# Redesigning a nanobody against DnaJ

The target is the molecular chaperone DnaJ from Betaproteobacteria, possibly a single domain of it.

Target sequence: MSQQTAQGYRVACPRCAGTGRVDRHANVRGGVCFACGGSGYRVQKTAPAAPARRFAVSACARRTGELVSPVFWLMAKTERAALTKARAQISKGTGYDPATVTVQPSN

Starting nanobody, numbered sequentially along its chain: QVQLQESGGGLVQPGGSLRLSCAASGDIDSFDIMGWYRQSPGKQRELVATIFRNGKANHVYSVKGRFTISRENAKNAWYLQMNSLKPEDTGVYYCHAPDSYGYESWGQGTQVTVSS

Modelled complex:
């Protein structure tokens, strides 16, 4: 999770993944990450993009109305985006009712 | 209404492998989404893996890298290859799909037991 500061958002340095170091050879004693100067962080003015999350998708069978929970998983950044993607996928077929689609965060 | 029949379950030791098959009475090219579910004693049935008509597959995190769902249109079937089995994989495994008319079917289930 990024930290908001007076100067912007601190995010983990992508070159070193927040460690400040990039050298793991036993023969080399340096290894300071030059992209961040060893701090492990960068500061940016905008909030970093939220990472995509996994959502479980549920829907009812069209003829029987039976809820299948879940039917599949998908990745999206927000619940609204997940619902939009899920409805689009369900609408390509005829087995499930798009009007009954729900999504829930899942691992 | 399509009929589904699972096969391939059994008793295995931890680290072992099994291949489950789901045979369908209908043409599986008409199924948009096909799935494998499992139910452990005292728990609700859970989705394990799903495969779309176009071959795209997804697996629950706990089986990712160990289980692989696949489909074979020529044999009108889909499969679950289960490798590196663990005791927590024990349960009754069911296949499920809705047909093109919106009716759905569950198989009767096949028992998988992983005994330490």
């Amino acid at each position: 999770m990024s930290q908001q500061t007076a100067q912007g958002y601190r995010v983990a340095c992508p070159r070193c993944a927040g460690t400040g170091r990039v050298d793991r050879h036993a023969n080399v004693r340096g290894g300071v990450c030059f992209a961040c100067g060893g701090s492990g962080y960068r500061v940016q003015k905008t909030a970093p993009a939220a990472p995509a999350r996994r959502f479980a998708v549920s829907a009812c069978a069209r003829r029987t109305g039976e809820l299948v929970s879940p039917v599949f998983w998908l990745m999206a950044k927000t619940e609204r985006a997940a619902l939009t993607k899920a409805r689009a996928q369900i609408s390509k077929g005829t087995g499930y009712d798009p009007a009954t689609v729900t999504v829930q965060p899942s691992n | 209404q399509v009929q589904l029949q699972e096969s391939g379950g059994g008793l295995v030791q931890p680290g072992g492998s099994l291949r489950l098959s789901c045979a369908a009475s209908g043409d599986i090219d008409s199924f948009d989404i096909m799935g494998w579910y499992r139910q452990s004693p005292g728990k609700q049935r859970e989705l394990v893996a799903t495969i779309f008509r176009n071959g795209k597959a997804n697996h629950v995190y706990s089986v990712k890298g160990r289980f692989t769902i696949s489909r074979e249109n020529a044999k009108n079937a889909w499969y679950l290859q289960m490798n590196s089995l663990k005791p927590e994989d024990t349960g009754v495994y069911y296949c499920h799909a809705p047909d093109s008319y919106g009716y759905e079917s569950w198989g009767q289930g096949t028992q998988v037991t992983v005994s330490s």

All structures and outcomes here are computed predictions, and none comes from an experiment.

## 1. Asn58Asp/Pro98Ala

The binder's Asn58, in CDR2, rests against target Trp73, and its Pro98, in CDR3, against target Gly95 and Tyr96. What happens when they become aspartate and alanine?

Result: A large predicted loss, with no reliable binding pose. Alanine may be too small for the spot beside target Tyr96, though neither replacement is tested alone. The starting design remains the parent sequence, the best so far, on which the next variant is built.

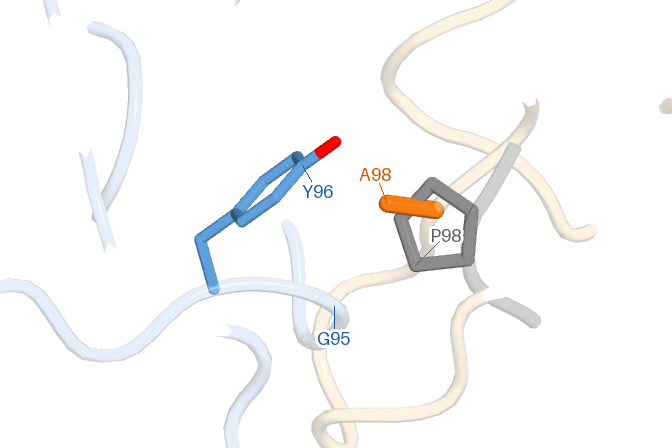
Pro98Ala overlaid on the parent pose near target Gly95 and Tyr96, with the old side chain gray, the new one orange and target residues blue. These views use one predicted model apiece and draw its polar contacts as dashes; some don't hold up in repeat predictions, and the text doesn't count them.

## 2. Pro98Thr/Glu104Asn

In CDR3, Pro98 touches target Gly95 and Tyr96, while Glu104 touches target Ala61 and Glu66, another negative residue. How do threonine and asparagine fare there?

Result: This is a predicted gain, and both replacements enter the parent sequence. Thr98 keeps proline's contacts and adds a hydrogen bond to target Tyr96. Asn104 still meets target Ala61 and now hydrogen-bonds to target Thr64 and Glu66. Trading charge repulsion for hydrogen bonds probably helps, but the credit cannot be divided.

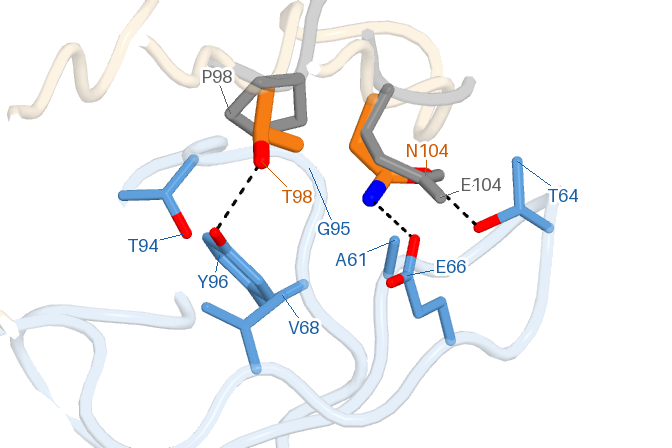
Glu104Asn and Pro98Thr with target Ala61, Thr64, Glu66, Gly95 and Tyr96.

## 3. Asp32Asn/Gly102Tyr

Asp32, in CDR1, lies against target Thr94 and hydrogen-bonds to its backbone. Gly102, in CDR3, bonds backbone to backbone with target Arg62 and Arg63. What follows from neutralizing the first and giving the second a ring?

Result: The predicted loss is large, and no dependable pose emerges. Glycine's small size and flexibility may be what lets the two backbones pair, although Asn32 could also contribute.

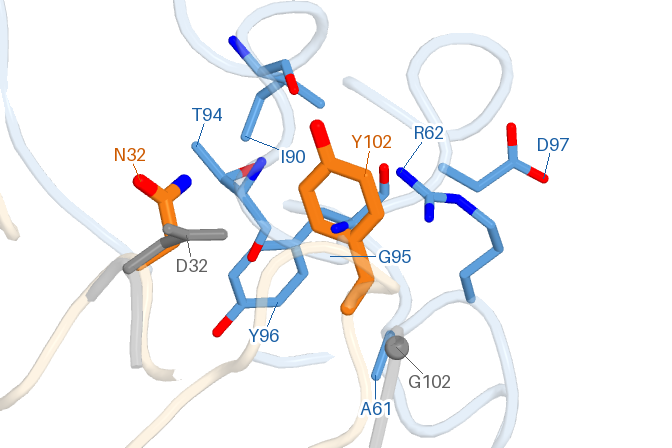
Gly102Tyr and Asp32Asn overlaid on the parent pose near target Arg62, Thr94 and Tyr96.

## 4. Thr98Leu/Gly102Phe

Binder Thr98 touches target Gly95 and hydrogen-bonds to target Tyr96, while binder Gly102 pairs with the target backbone at Arg62 and Arg63. What do two larger, nonpolar residues do?

Result: They bring a large predicted loss and leave the binder's placement uncertain. A second setback with a ring at 102 suggests that glycine matters, but leucine also removes the hydroxyl at 98.

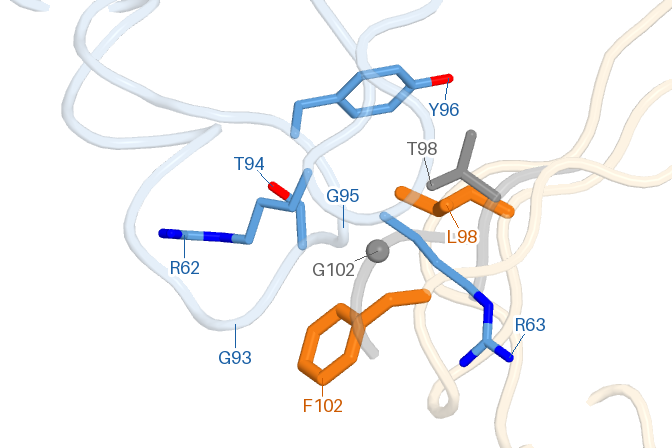
Gly102Phe and Thr98Leu with target Arg62, Arg63, Gly95 and Tyr96.

## 5. His59Trp/Ser100Pro

His59, in CDR2, hydrogen-bonds through its backbone to target Arg54. Ser100, in CDR3, only grazes target Arg62, Gly93 and Gly95. How do tryptophan and proline compare?

Result: The pair yields a predicted gain and is carried forward. Trp59 keeps the same bond, and the backbone of Pro100 hydrogen-bonds to target Arg62 and Thr94. Proline may hold the loop in a shape suited to binding. Any contribution from Trp59 is not evident in its contacts.

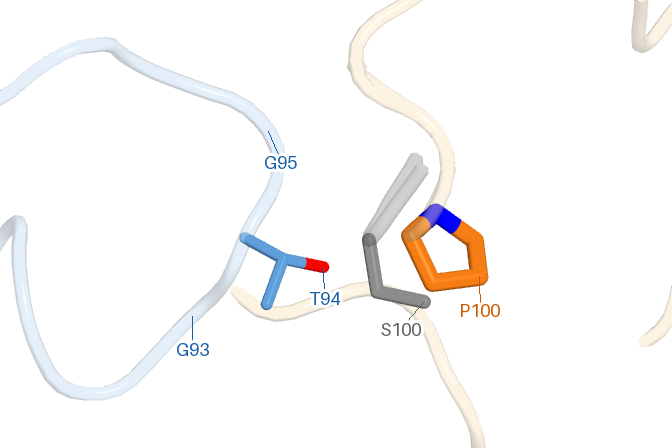
Ser100Pro with target Gly93, Thr94 and Gly95.

## 6. Thr98Ala/Pro100Ser

Binder Thr98 sits against target Gly95 and Tyr96, and the backbone of binder Pro100 bonds to target Arg62 and Thr94. What if the first shrinks to alanine and the second returns to serine?

Result: A large predicted loss follows, without a trustworthy pose. Reduced packing at 98 and a looser loop at 100 are both plausible causes.

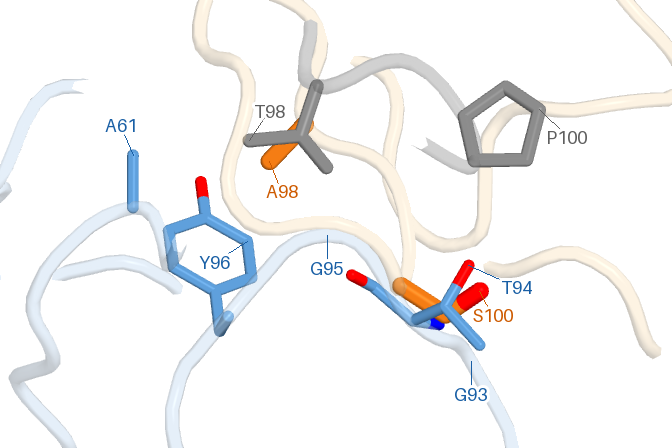
Pro100Ser and Thr98Ala overlaid on the parent pose near target Thr94, Gly95 and Tyr96.

## 7. Thr50Ser/Thr98Asp/Asp99Trp/Asn104Asp

Thr50, in CDR2, touches target Phe72 and bonds to the backbone of target Val71. In CDR3, Thr98 meets target Gly95 and Tyr96, Asp99 brushes target Thr94 and Gly95, and Asn104 hydrogen-bonds to target Thr64 and Glu66. What comes of replacing all four?

Result: The variant shows a large predicted loss and cannot be placed reliably. Asp104 probably restores the repulsion with target Glu66, though any of the four could be involved.

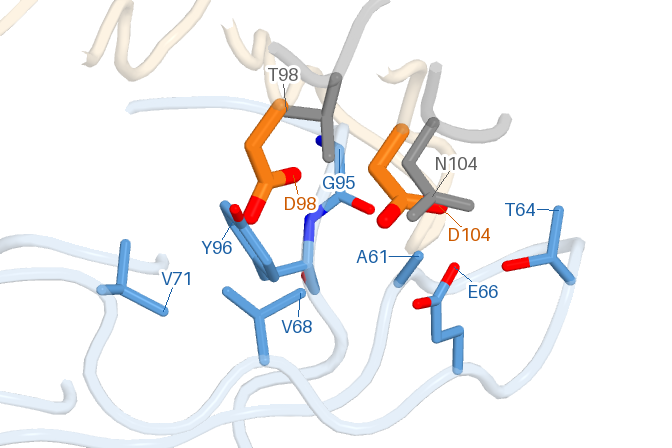
Asn104Asp and Thr98Asp overlaid on the parent pose near target Thr64, Glu66 and Tyr96.

## 8. Asp32His/Phe52Trp/Asn58Asp/Tyr103Phe

In CDR1, Asp32 touches target Gly93. In CDR2, Phe52 lies against target Phe72 and Gln89, and Asn58 contacts target Trp73 and bonds to its backbone. In CDR3, Tyr103 hydrogen-bonds to target Arg63 and also touches target Thr64. How does a variant spanning all three loops fare?

Result: It gives a predicted gain and becomes the parent sequence. His32 bonds to the backbone of target Lys92 and touches target Gly93 and Thr94. Asp58 forms a salt bridge with target Arg54 while staying against target Trp73. Trp52 keeps the old ring's partners, and Phe103 rests on target Arg63 without the hydrogen bond.

Elsewhere in the binder, Thr98 regains its bond to target Tyr96, and Gly102 adds a backbone bond to target Thr64. Ile33 loses contact with target Tyr96, Tyr37 parts from target Val68, and Thr50 gives up its bond to target Val71. The salt bridge may explain part of the gain, but no replacement is isolated.

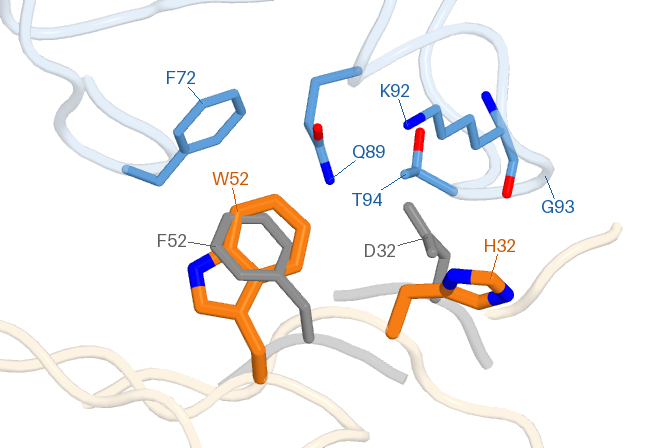
Asp32His and Phe52Trp with target Phe72, Gln89, Lys92, Gly93 and Thr94.

## 9. Trp52Phe/Asp58Glu/Thr98Glu/Pro100Asp

On the binder, Trp52 meets target Phe72 and Gln89, Asp58 pairs with target Arg54, Thr98 bonds to target Tyr96, and Pro100's backbone bonds to target Arg62. What is the effect of a smaller ring and three acidic replacements?

Result: A large predicted loss, with the pose unresolved. Charge at 98 may be costly to bury, and removing proline may loosen CDR3.

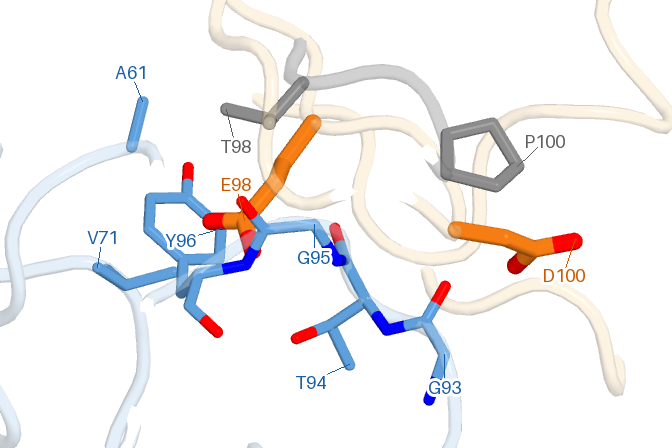
Thr98Glu and Pro100Asp overlaid on the parent pose near target Thr94, Gly95 and Tyr96.

## 10. His32Asp/Asp58Asn/Trp59His/Thr98Pro

The binder's His32 bonds to the backbone of target Lys92, its Asp58 and Trp59 engage target Arg54, and its Thr98 bonds to target Tyr96. What if all four revert to their starting residues?

Result: Reverting causes a large predicted loss, and no convincing complex is found. Asn58 cannot form the salt bridge and Pro98 has no hydroxyl, which may account for part of it.

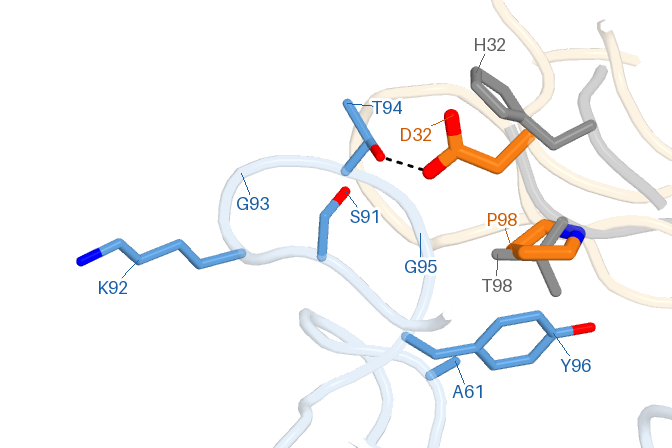
His32Asp and Thr98Pro with target Lys92, Gly93, Thr94, Gly95 and Tyr96.

## 11. Asp58Tyr/Pro100Glu

Binder Asp58 pairs with target Arg54 and touches target Trp73, while binder Pro100 bonds through its backbone to target Arg62. How do tyrosine and glutamate perform in their places?

Result: The outcome is a large predicted loss, with no secure pose. Tyrosine lacks the negative charge and glutamate lacks proline's rigidity, so either could be responsible.

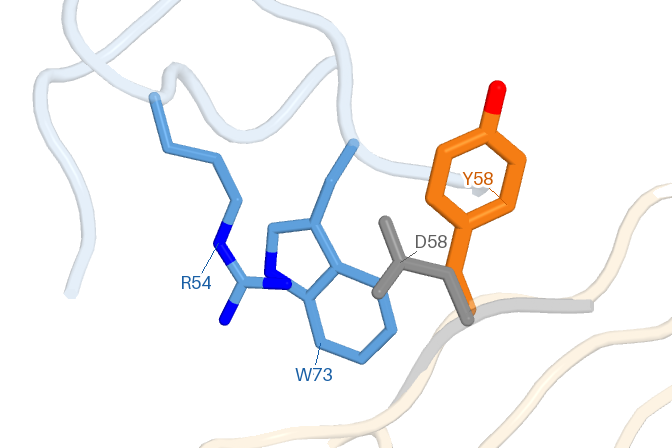
Asp58Tyr overlaid on the parent pose near target Arg54 and Trp73.

## 12. Thr50Leu/Asp58Pro/Trp59Met/Thr98Arg

In the binder, Thr50 lies against target Phe72 and Trp73, Asp58 and Trp59 hold target Arg54, and Thr98 meets target Gly95 and Tyr96. What happens when both threonines grow and the other two become proline and methionine?

Result: The predicted loss is large and the binding geometry unclear. Leucine and arginine may crowd their sites, while proline removes the charge at 58 and could distort the neighboring backbone.

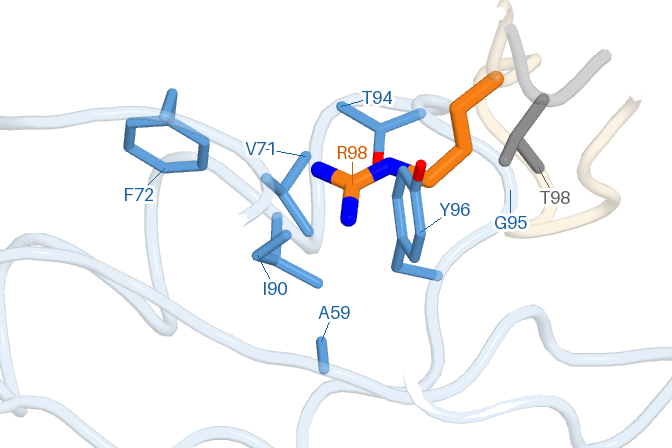
Thr98Arg overlaid on the parent pose near target Val71, Phe72, Gly95 and Tyr96.

## 13. Ile33Gln/Trp52Ser

Ile33, in CDR1, contacts target Val71, Phe72 and Thr94, and Trp52, in CDR2, contacts target Phe72 and Gln89. What do polar side chains do here?

Result: They produce a large predicted loss, and no pose is well supported. The likely reason is that glutamine and serine cover the hydrophobic patch around target Phe72 poorly.

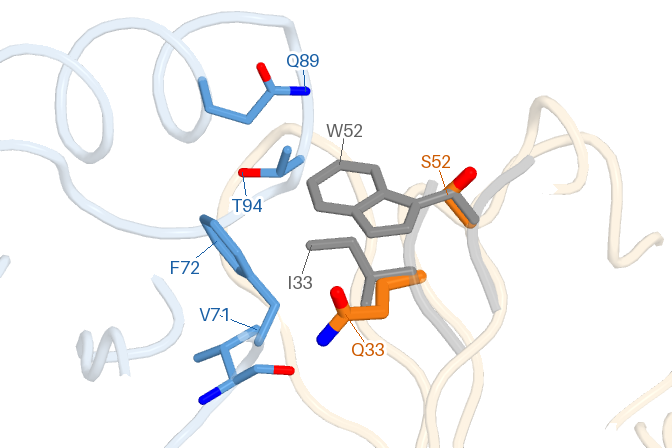
Ile33Gln and Trp52Ser overlaid on the parent pose near target Val71, Phe72, Gln89 and Thr94.

## 14. Asp58Asn/Trp59His/Thr98Pro/Asn104Glu

The binder's Asp58 and Trp59 engage target Arg54, its Thr98 bonds to target Tyr96, and its Asn104 bonds to target Thr64 and Glu66. How does restoring these starting residues turn out?

Result: It ends in a large predicted loss and an uncertain placement. Giving up the salt bridge and returning an acid beside target Glu66 probably both count against it.

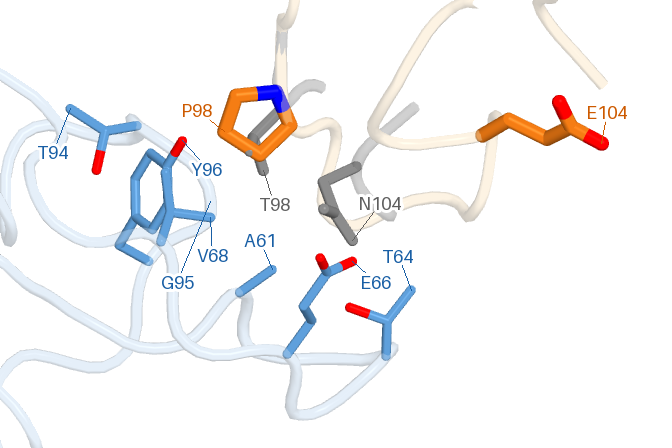
Asn104Glu and Thr98Pro overlaid on the parent pose near target Thr64, Glu66 and Tyr96.

## 15. Thr50Asn/Trp52Phe

Binder Thr50 touches target Phe72 and Trp73, and binder Trp52 touches target Phe72 and Gln89. What changes with asparagine and phenylalanine?

Result: The prediction is roughly a tie, so the parent sequence stays. Asn50 touches only target Phe72, Phe52 keeps both partners, and the binder's Tyr37 regains contact with target Val68. Either ring appears adequate at 52, at least beside a compact polar residue at 50.

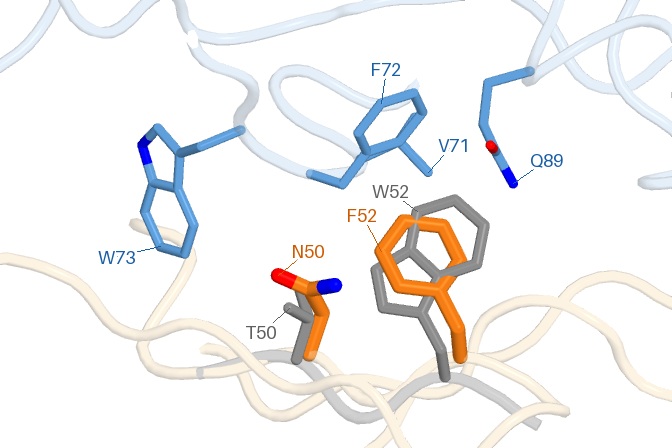
Thr50Asn and Trp52Phe with target Val71, Phe72, Trp73 and Gln89.

## 16. Ile33Thr/Asn104Tyr

Binder Ile33 rests against target Val71, Phe72 and Thr94, while binder Asn104 touches target Ala61 and bonds to target Thr64 and Glu66. What if the first gets smaller and the second larger?

Result: A large predicted loss, with no credible pose. Threonine offers less nonpolar surface, and tyrosine is probably too long to reproduce asparagine's hydrogen bonds.

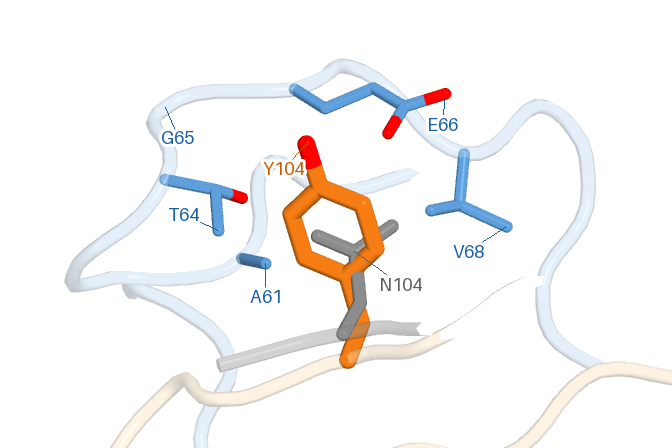
Asn104Tyr overlaid on the parent pose near target Ala61, Thr64 and Glu66.

## 17. Thr50Lys/Phe103Val

Binder Thr50 sits against target Phe72 and Trp73, and binder Phe103 against target Arg63. How do lysine and valine fare?

Result: This variant takes a large predicted loss and lacks a reliable pose. Lysine may force a long, charged side chain into a tight site, and valine may fall short of target Arg63.

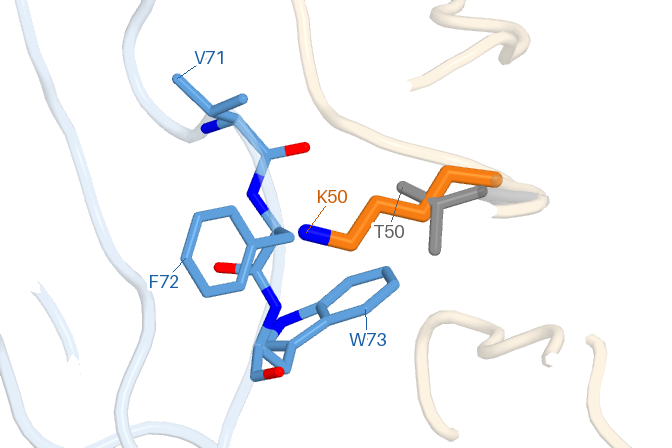
Thr50Lys overlaid on the parent pose near target Val71, Phe72 and Trp73.

## Which design is best overall?

Variant 8 leads, with a large predicted gain over the start and a confidently modelled interface. It carries Asp32His/Phe52Trp/Asn58Asp/His59Trp/Pro98Thr/Ser100Pro/Tyr103Phe/Glu104Asn.

Final sequence: QVQLQESGGGLVQPGGSLRLSCAASGDIDSFHIMGWYRQSPGKQRELVATIWRNGKADWVYSVKGRFTISRENAKNAWYLQMNSLKPEDTGVYYCHATDPYGFNSWGQGTQVTVSS

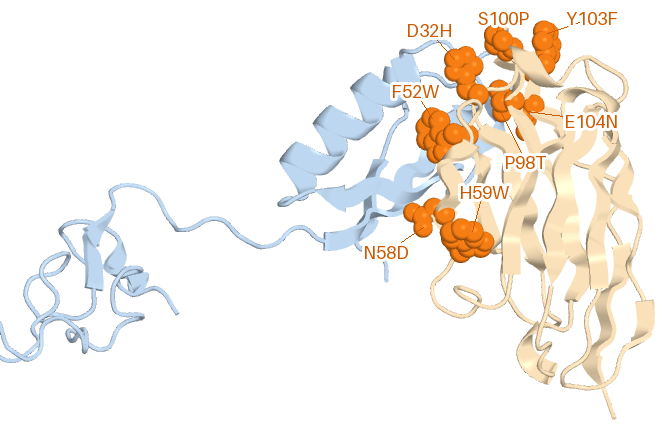
The whole final complex, with the target pale blue, the binder pale orange and side chains that differ from the start as orange spheres.

## What does this target want from a binder?

Every variant combines replacements, so preferences at single positions are inferences.

Along the target's hydrophobic stretch from Pro70 to Trp73, the predictions favor a binder with nonpolar Ile33, a compact threonine or asparagine at 50, and tryptophan or phenylalanine at 52, supported by the unchanged framework residues Tyr37, Leu47 and Val60. Binder Asp58 supplies a negative partner for target Arg54, and binder His32 reaches the backbone of target Lys92.

In CDR3, the predictions favor small, hydroxyl-bearing Thr98 against target Tyr96, with rigid Pro100 and unhindered Gly102 making backbone bonds to target Arg62 through Thr64. They also favor an aromatic ring at 103 against target Arg63, and neutral Asn104 bonding to target Thr64 and Glu66.

The predictions argue against rings at binder position 102, acids or bulk at 104, polar residues at 33, serine at 52, and leucine or lysine at 50. Once Thr98 and Pro100 are in place, they favor keeping both.